# Antibody side chains at the surface of a MoaD/ThiS family protein

The target is a MoaD/ThiS family protein from Alphaproteobacteria: MVKILFLGWLKEKAGGAERQVDLPDMATPEELIAFVAQGDTALADQLAEPSIRIIINKSILVDKILPDGIEEVAFMPPLSGG

The starting antibody Fv, numbered sequentially along each chain, is: VH: DVQLQESGPSLVKPSQTLSLTCSVTGDSVTRNRWSWIRKFPGNRLEYMGYVDYDGDTFYNPSLKSRISITRDTSKNQYYLDLNSVTTEDTATYYCANPANFYWGQGTLVTVSA VL: DIVLTQSPATLSVTPGNSVSLSCRASQSVLLMMHWYQQKSHESPRLLIKYAKTRASGIPSRFRGRGRGTRFRLSINSVETEDFGMYFCQQSLSTGYTFGGGTKLEIK

The predicted pose of the binder on its target:
């Protein structure tokens, strides 16, 4: 089981702050987003915005390839700065 | 353990409204996305539409002027209304949550004079 | 709309032989492709989810592969209970769609 977290205002778009899922084998962030969105195209587009950070096992994803051993995935919207 | 059970008439006359009920147990109709899917006699499957956790709907464009999917959260049920039916609407109708791969047993509805 | 084209429409096979069924999508669906078996008078039975992951209780003779627009379902050493209809279904877009089906029948 993998924990999926929707931080900040994303929880309202995703219907909740947290899910527990069985993540299939996948290689790319695009595939992860498609899986998480579950056919909700509006949510998929939102999560694909460049300003949304993907955090896997508490590390920001910077590569085009997903790491092995995923236990937690968080989607974090941009922070408002001064 | 989620179970979906269709109910409604097995025979509907042309030009009338086909109305079906799906009773959901093991989950709430206020969660997830709840769908209707039908299988025609030639084994073709058609995704008809859904109602989601916010009460928003999606309808297959081929049906959008005739279809309505609604829910009753107090009964934990959701419904299909298909208006102005013809014999071409004869099919087995399934309630389903395909994102989680749940399917009802299916109910055959025949549209005949 | 994402159109799924299954081929062949009918596949005749002698039990014990192996077969491969095809599903092509009109645009990329990534890994969001699923395979169902449907026998007469039954609800669809999930075989493969997300292109290659077998559903619980599905025998290892069923194997899925593909990504993007081209997907295949293989059945090694077909058994008599395998005859019936097979459908692919995409879940990338809001309006899920199904292929037209492949009928697997005894030769």
């Amino acid at each position: 089981m993998v924990k999926i977290l929707f931080l900040g205002w994303l929880k309202e778009k995703a219907g909740g702050a947290e899910r527990q899922v069985d993540l299939p084998d996948m290689a790319t962030p695009e595939e992860l987003i498609a899986f998480v969105a579950q056919g909700d195209t509006a949510l998929a587009d939102q999560l694909a915005e460049p300003s949304i950070r993907i955090i896997i096992n508490k590390s920001i994803l910077v590569d085009k390839i997903l790491p092995d051993g995923i236990e937690e995935v968080a989607f974090m919207p941009p922070l408002s700065g001064g | 353990d989620v179970q979906l059970q269709e109910s409604g008439p097995s025979l509907v006359k042309p030009s009338q409204t086909l109305s079906l009920t799906c009773s959901v147990t093991g989950d709430s109709v206020t969660r997830n996305r709840w769908s209707w899917i039908r299988k025609f006699p030639g084994n073709r499957l058609e995704y008809m539409g859904y109602v989601d956790y916010d009460g928003d709907t999606f309808y297959n464009p081929s049906l959008k002027s005739r279809i309505s999917i609604t829910r009753d959260t107090s009964k934990n049920q959701y419904y299909l209304d298909l208006n102005s039916v013809t014999t071409e609407d004869t099919a087995t109708y399934y309630c389903a949550n395909p994102a989680n791969f749940y399917w009802g047993q299916g109910t055959l509805v025949t549209v005949s004079a | 709309d994402i159109v799924l084209t299954q081929s062949p429409a009918t596949l005749s096979v002698t039990p014990g032989n192996s077969v491969s069924l095809s599903c092509r999508a009109s645009q990329s669906v990534l890994l969001m492709m699923h395979w169902y078996q449907q026998k007469s008078h039954e609800s669809p039975r999930l075989l493969i989810k997300y292109a290659k992951t077998r559903a619980s209780g599905i025998p290892s003779r069923f194997r899925g592969r593909g990504r993007g627009t081209r997907f295949r379902l293989s059945i090694n050493s077909v058994e008599t209970e395998d005859f019936g209809m097979y459908f692919c279904q995409q879940s990338l877009s809001t309006g899920y769609t199904f292929g037209g089906g492949t009928k697997l029948e005894i030769k």

All structures and all effects on binding described here are computed predictions, and none has been measured.

## Tyrosines in CDR-H2 and CDR-L2

Q: What does heavy-chain Y53H, in CDR-H2, do to the starting design?

A: Affinity is expected to stay about the same. The tyrosine lies against target G15 and forms a hydrogen bond to the backbone of target K13. The shorter histidine keeps the G15 contact but loses that bond, while heavy-chain R33 gains one to the backbone of target G39. Either the K13 bond matters little or the new bond makes up for it. The starting sequence remains the working design, the one on which the next change is made.

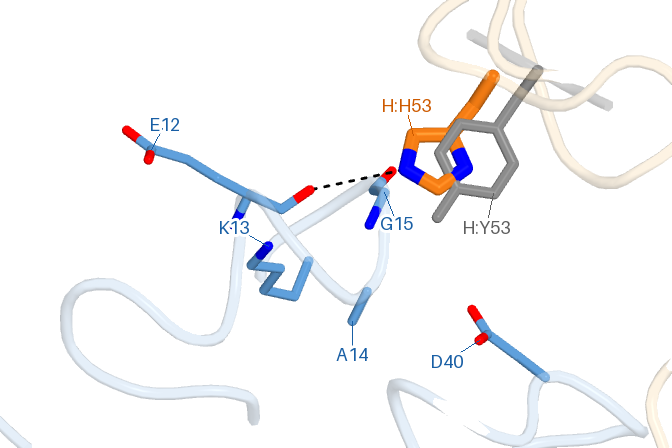
Heavy-chain Y53H near target K13, A14 and G15, with the old side chain in gray, the new one in orange and target residues in blue. Here and below, any dashes link polar atoms that lie close in one sampled model; the text follows the consensus of the predictions, so the two can differ.

Q: How does the design fare with light-chain Y50R, in CDR-L2?

A: By the model, it is far less likely to bind. The tyrosine rests against target P24 and F35, whose nonpolar rings suit a flat aromatic partner. With arginine, the model finds no reliable placement for the antibody, so there are no new contacts to compare. A flexible, charged side chain is probably a poor substitute on this hydrophobic patch. Y50 stays.

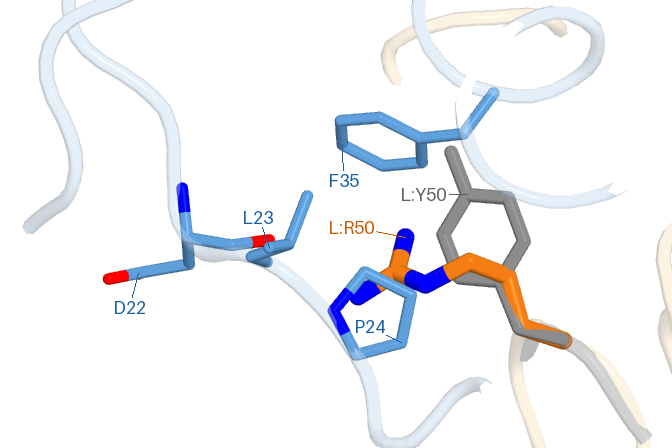
Light-chain Y50R, laid onto the earlier design's pose, near target L23, P24 and F35.

## Around target Q38 to T41

Q: What follows from light-chain T94I, in CDR-L3?

A: Little difference in affinity is predicted. Threonine is hydrogen-bonded to target G39 and T41 through both its hydroxyl and its backbone. Isoleucine, also branched but nonpolar, keeps only the backbone bond to G39 and leans against that residue.

Elsewhere, heavy-chain R33 no longer presses against target D40, heavy-chain Y53 loses its bond to target K13, and light-chain S91 loses its backbone bond to target G39. The contacts do not explain why so many losses are tolerated. The working design keeps T94.

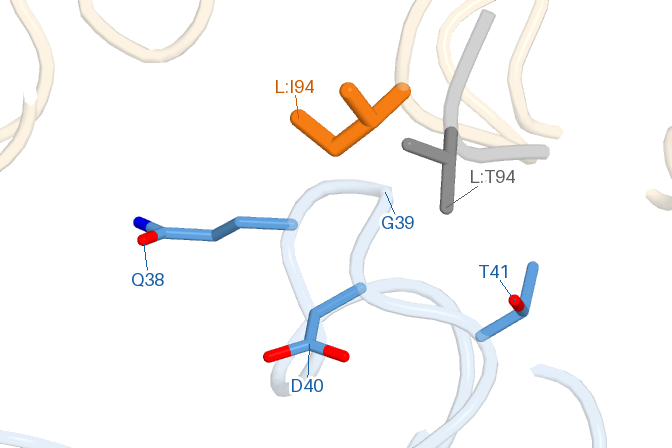
Light-chain T94I beside target Q38, G39, D40 and T41.

Q: What happens when heavy-chain A99Q, in CDR-H3, is combined with light-chain L92R, in CDR-L3?

A: Together they are expected to enhance affinity. Neither new side chain makes a firm contact in this design. Heavy-chain Q99 only grazes target Q38, as the alanine did. Light-chain R92 brushes target G39 and T41, as the leucine did, and gives up a faint contact with target A34.

The clearer differences are nearby, where light-chain M32 now touches target Q38 and light-chain Y50 forms a hydrogen bond to it. A closer fit around Q38 may explain the predicted gain, but neither change can be credited alone. Both enter the working design.

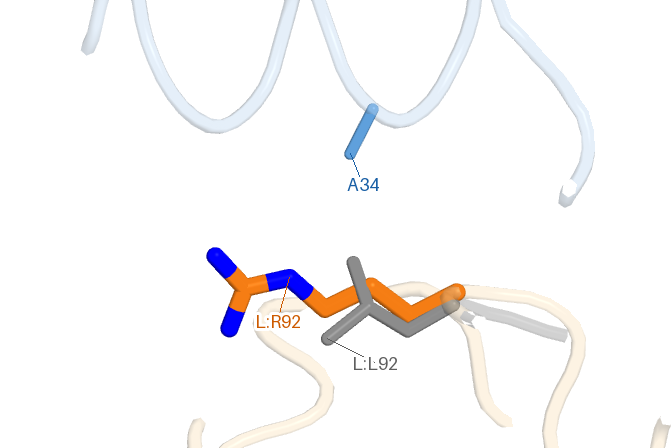
Light-chain L92R, one of the paired changes, near target A34.

Q: What is the effect of changing that CDR-L3 position again, with light-chain R92Y?

A: The design is about as likely to bind as before, by the model. Tyrosine trades the arginine's glancing contacts with target G39 and T41 for packing against target A34. An uncharged ring does about as well here, which suggests that the positive charge is not essential. R92 is retained.

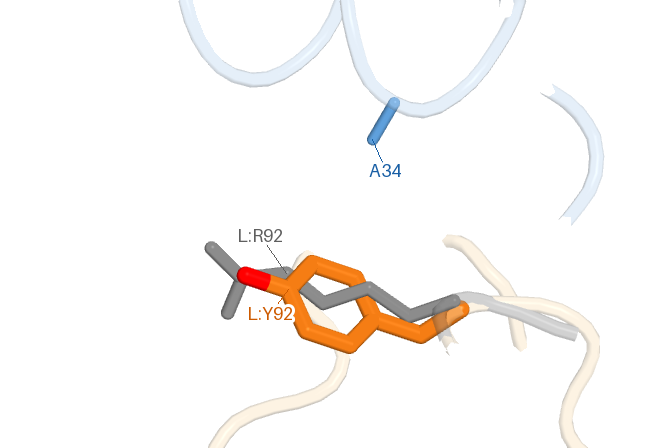
Light-chain R92Y next to target A34.

Q: What does heavy-chain R33Q, in CDR-H1, do?

A: It is expected to reduce affinity. The arginine lies along target D40 and forms a salt bridge with it. Glutamine is shorter and neutral, and it hardly reaches the aspartate. Light-chain M32 also loses its contact with target Q38. The site seems to favor both the reach and the charge of arginine, so the working design keeps R33.

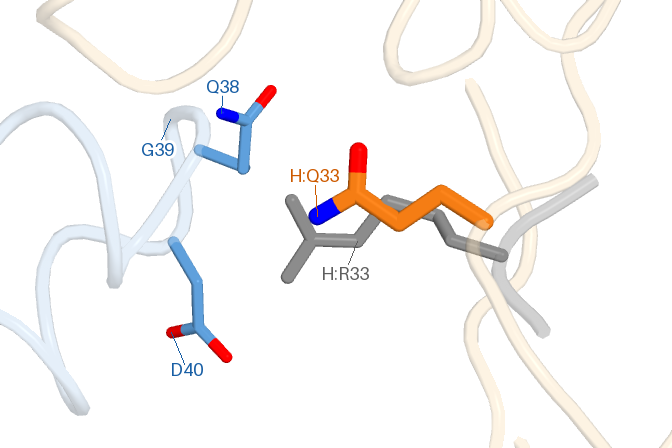
Heavy-chain R33Q facing target Q38, G39 and D40.

Q: How does light-chain Y96F, in CDR-L3, compare with the working design?

A: Predicted affinity is much the same. The tyrosine ring sits against target Q38 and G39, and its hydroxyl bonds to the Q38 backbone. Phenylalanine preserves the ring contacts but cannot make the bond, and light-chain M32 slips away from Q38. The ring appears to be sufficient at this position. With no advantage to the change, Y96 stays.

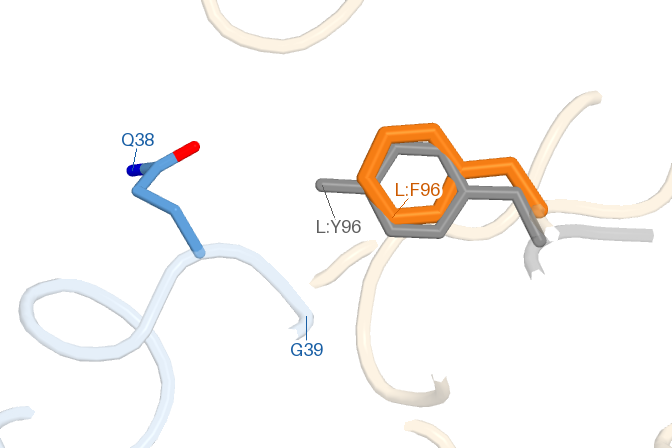
Light-chain Y96F against target Q38 and G39.

## Positions in CDR-H1, CDR-L3 and CDR-H3

Q: What comes of heavy-chain N32G, in CDR-H1?

A: The model finds this design roughly as likely to bind. Neither asparagine nor glycine makes a lasting contact with the target, although the position is next to heavy-chain R33. Removing the side chain therefore takes nothing directly from the interface. The change is not carried forward.

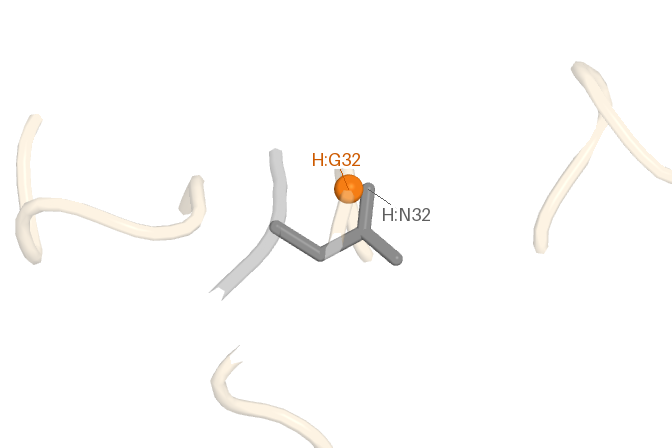
Heavy-chain N32G, with no target residue close enough to be drawn.

Q: What is the result of light-chain S93L, in CDR-L3?

A: No clear shift in affinity is expected. Serine only skims target G39 and T41, and the bulkier leucine does no more.

Heavy-chain R33 loses its salt bridge with target D40 in this design, without an evident predicted penalty. That is a reason for caution in reading R33Q, since the arginine may contribute through its packing as well as its charge. The working design keeps S93.

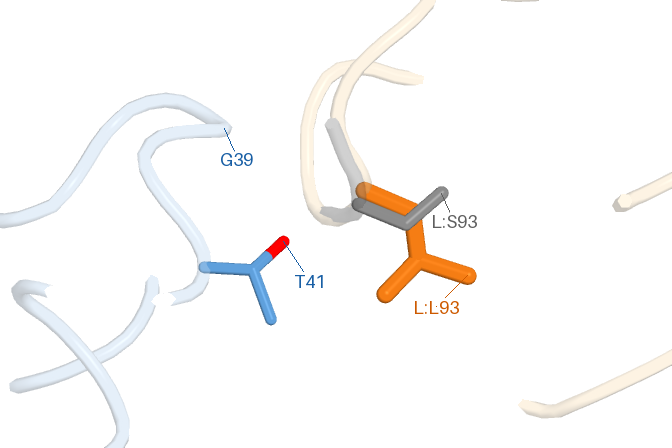
Light-chain S93L near target G39 and T41.

Q: And what about light-chain S93T at the same position?

A: This too leaves the expected affinity essentially unchanged. Threonine keeps a hydroxyl and adds a methyl group, but its contact with target G39 and T41 is as faint as the serine's. Polar and nonpolar side chains perform alike here, probably because none engages the target closely. Serine remains.

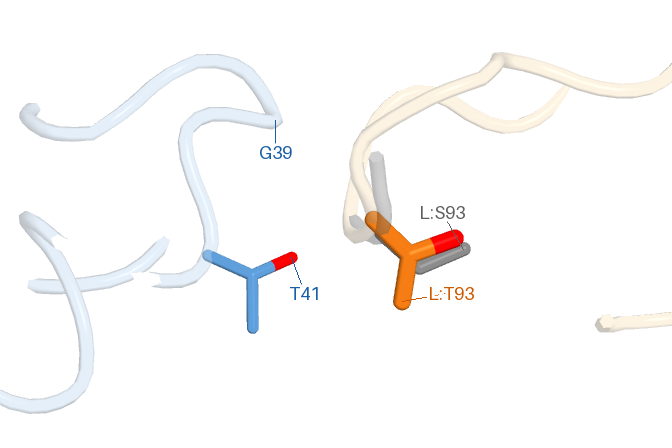
Light-chain S93T near target G39 and T41.

Q: How does the design respond to light-chain S91G, also in CDR-L3?

A: It becomes more likely to bind, by the model. Serine and glycine make the same backbone-to-backbone hydrogen bond with target G39, so the contacts do not account for the difference. Glycine allows backbone angles that other residues resist, and it also takes up less room. Either property might help the loop settle against the target. G91 joins the working design.

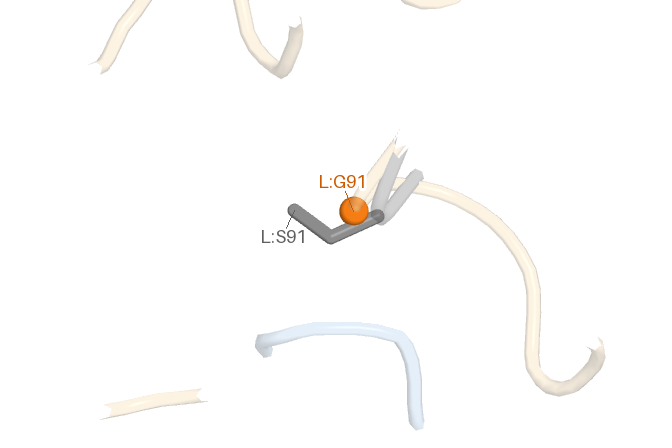
Light-chain S91G, with no target residue close enough to be drawn.

Q: What do heavy-chain Q99P and light-chain T94P do together in CDR-H3 and CDR-L3?

A: The pair is expected to leave affinity about where it is. Heavy-chain Q99 by now rests against target Q38, and proline keeps that contact. Light-chain T94 has hydrogen bonds to target G39 and T41, whereas proline, with neither a hydroxyl nor a backbone NH, simply sits against T41.

As with T94I, polar contacts at this position disappear with little predicted cost, although here one change could be masking the other. Neither proline is adopted.

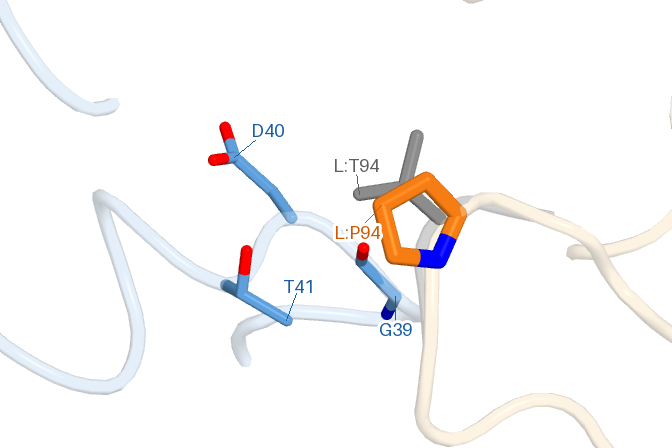
Light-chain T94P, one of the paired changes, beside target G39, D40 and T41.

## Facing target P24, D40 and M26

Q: What does light-chain Y50F, in CDR-L2, mean for the working design?

A: This design is less likely to bind, according to the model. Phenylalanine still covers target P24 and F35, but it lacks the hydroxyl that bonds to target Q38. Because the ring contacts survive, that bond is the likeliest reason for the drop.

Taken with Y50R, this suggests that the position needs both an aromatic ring and a polar tip. It also contrasts with light-chain Y96F, where the same chemical change is tolerated. Y50 is kept.

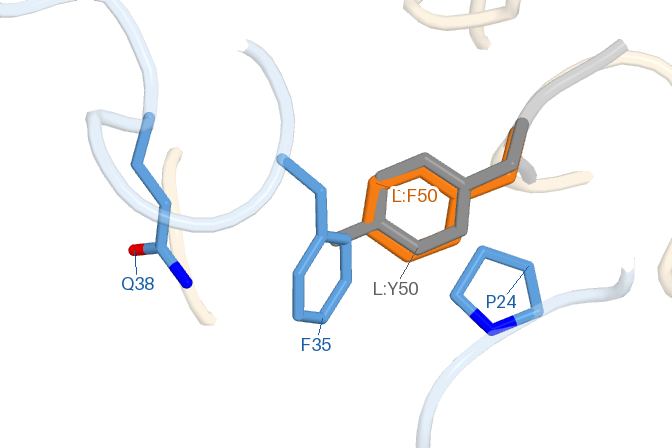
Light-chain Y50F among target P24, F35 and Q38.

Q: How does heavy-chain R33Q fare now that the working design carries light-chain G91?

A: Once again, it is expected to reduce affinity. Here the arginine bonds to the backbone of target G39, in addition to its packing and salt bridge with target D40. Glutamine holds no persistent contact with the target. Heavy-chain Q99 picks up a hydrogen bond to the backbone of target Q38, but this apparently does not compensate. R33 stays.

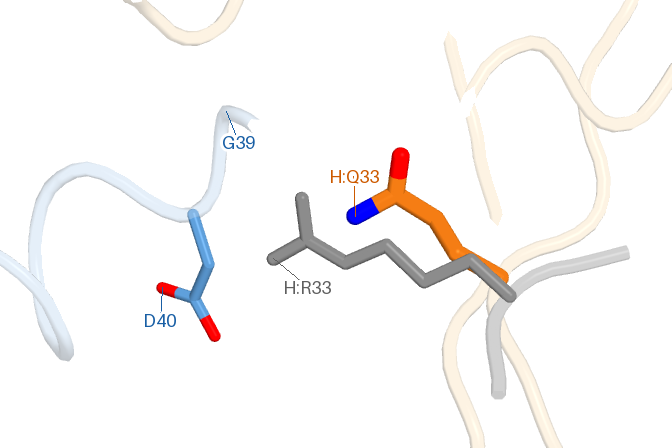
Heavy-chain R33Q facing target G39 and D40.

Q: What is the effect of light-chain L31I, in CDR-L1?

A: The change is expected to enhance affinity. Leucine touches target M26 and E31. Isoleucine has the same size but branches closer to the backbone, and it meets target M26 and P24 instead. Exchanging a charged neighbor for a nonpolar proline ring plausibly suits this hydrophobic side chain better. I31 is taken into the working design.

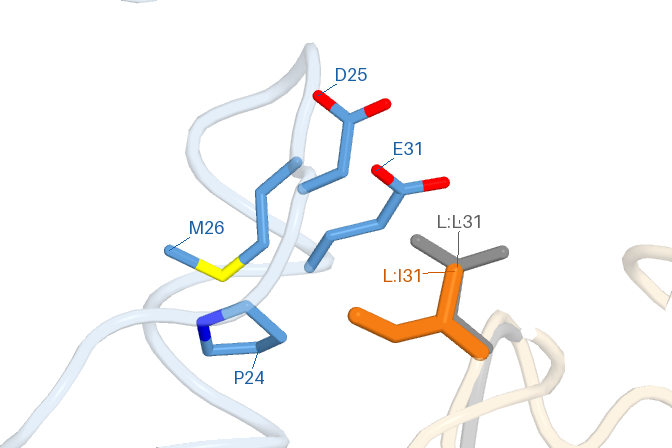
Light-chain L31I near target P24, D25, M26 and E31.

## The resulting complex

The best design overall carries heavy-chain A99Q and light-chain L31I, S91G and L92R. By the model, it is far more likely to bind than the starting design, and its interface is predicted with confidence.

Its sequence is: VH: DVQLQESGPSLVKPSQTLSLTCSVTGDSVTRNRWSWIRKFPGNRLEYMGYVDYDGDTFYNPSLKSRISITRDTSKNQYYLDLNSVTTEDTATYYCANPQNFYWGQGTLVTVSA VL: DIVLTQSPATLSVTPGNSVSLSCRASQSVLIMMHWYQQKSHESPRLLIKYAKTRASGIPSRFRGRGRGTRFRLSINSVETEDFGMYFCQQGRSTGYTFGGGTKLEIK

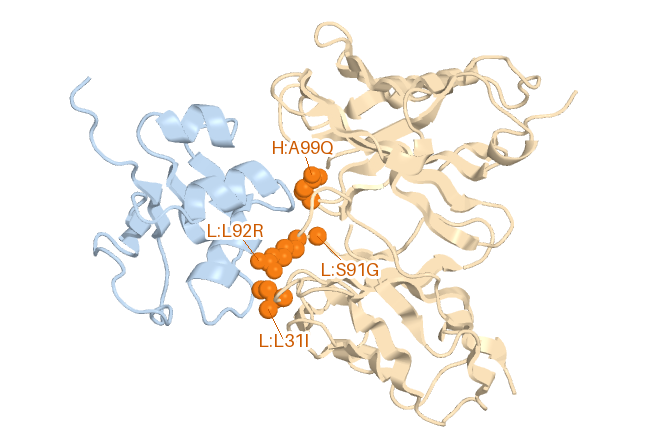
The whole final complex, with the target in pale blue, the antibody in pale orange and the side chains that differ from the start as orange spheres.

## What this target wants from a binder

The predictions favor close nonpolar coverage of target P24, M26, A34 and F35, together with polar contacts to the target's Q38–D40 loop. Tyrosine at light-chain 50 serves both purposes, laying its ring on P24 and F35 and offering its hydroxyl to Q38. Beside it, isoleucine is preferred to leucine at light-chain 31. Light-chain M32 covers A34, F35 and Q38, though no alternative is tested there.

At the loop, the model favors a long, positive side chain at heavy-chain 33, facing target D40, and glycine at light-chain 91, whose backbone bonds to target G39. Heavy-chain Q99 and light-chain R92 are favored as a pair, though neither looks irreplaceable. In the final model, light-chain K52, R67 and R92 form salt bridges with target D25, E31 and E30, respectively, but none of these bridges is shown to be necessary.

The changes to avoid, on these predictions, are arginine or phenylalanine at light-chain 50 and glutamine at heavy-chain 33. Heavy-chain 32 and 53 and light-chain 93, 94 and 96 tolerate the substitutions tried, even where hydrogen bonds are lost, so the presence of a bond alone says little about how much a position matters.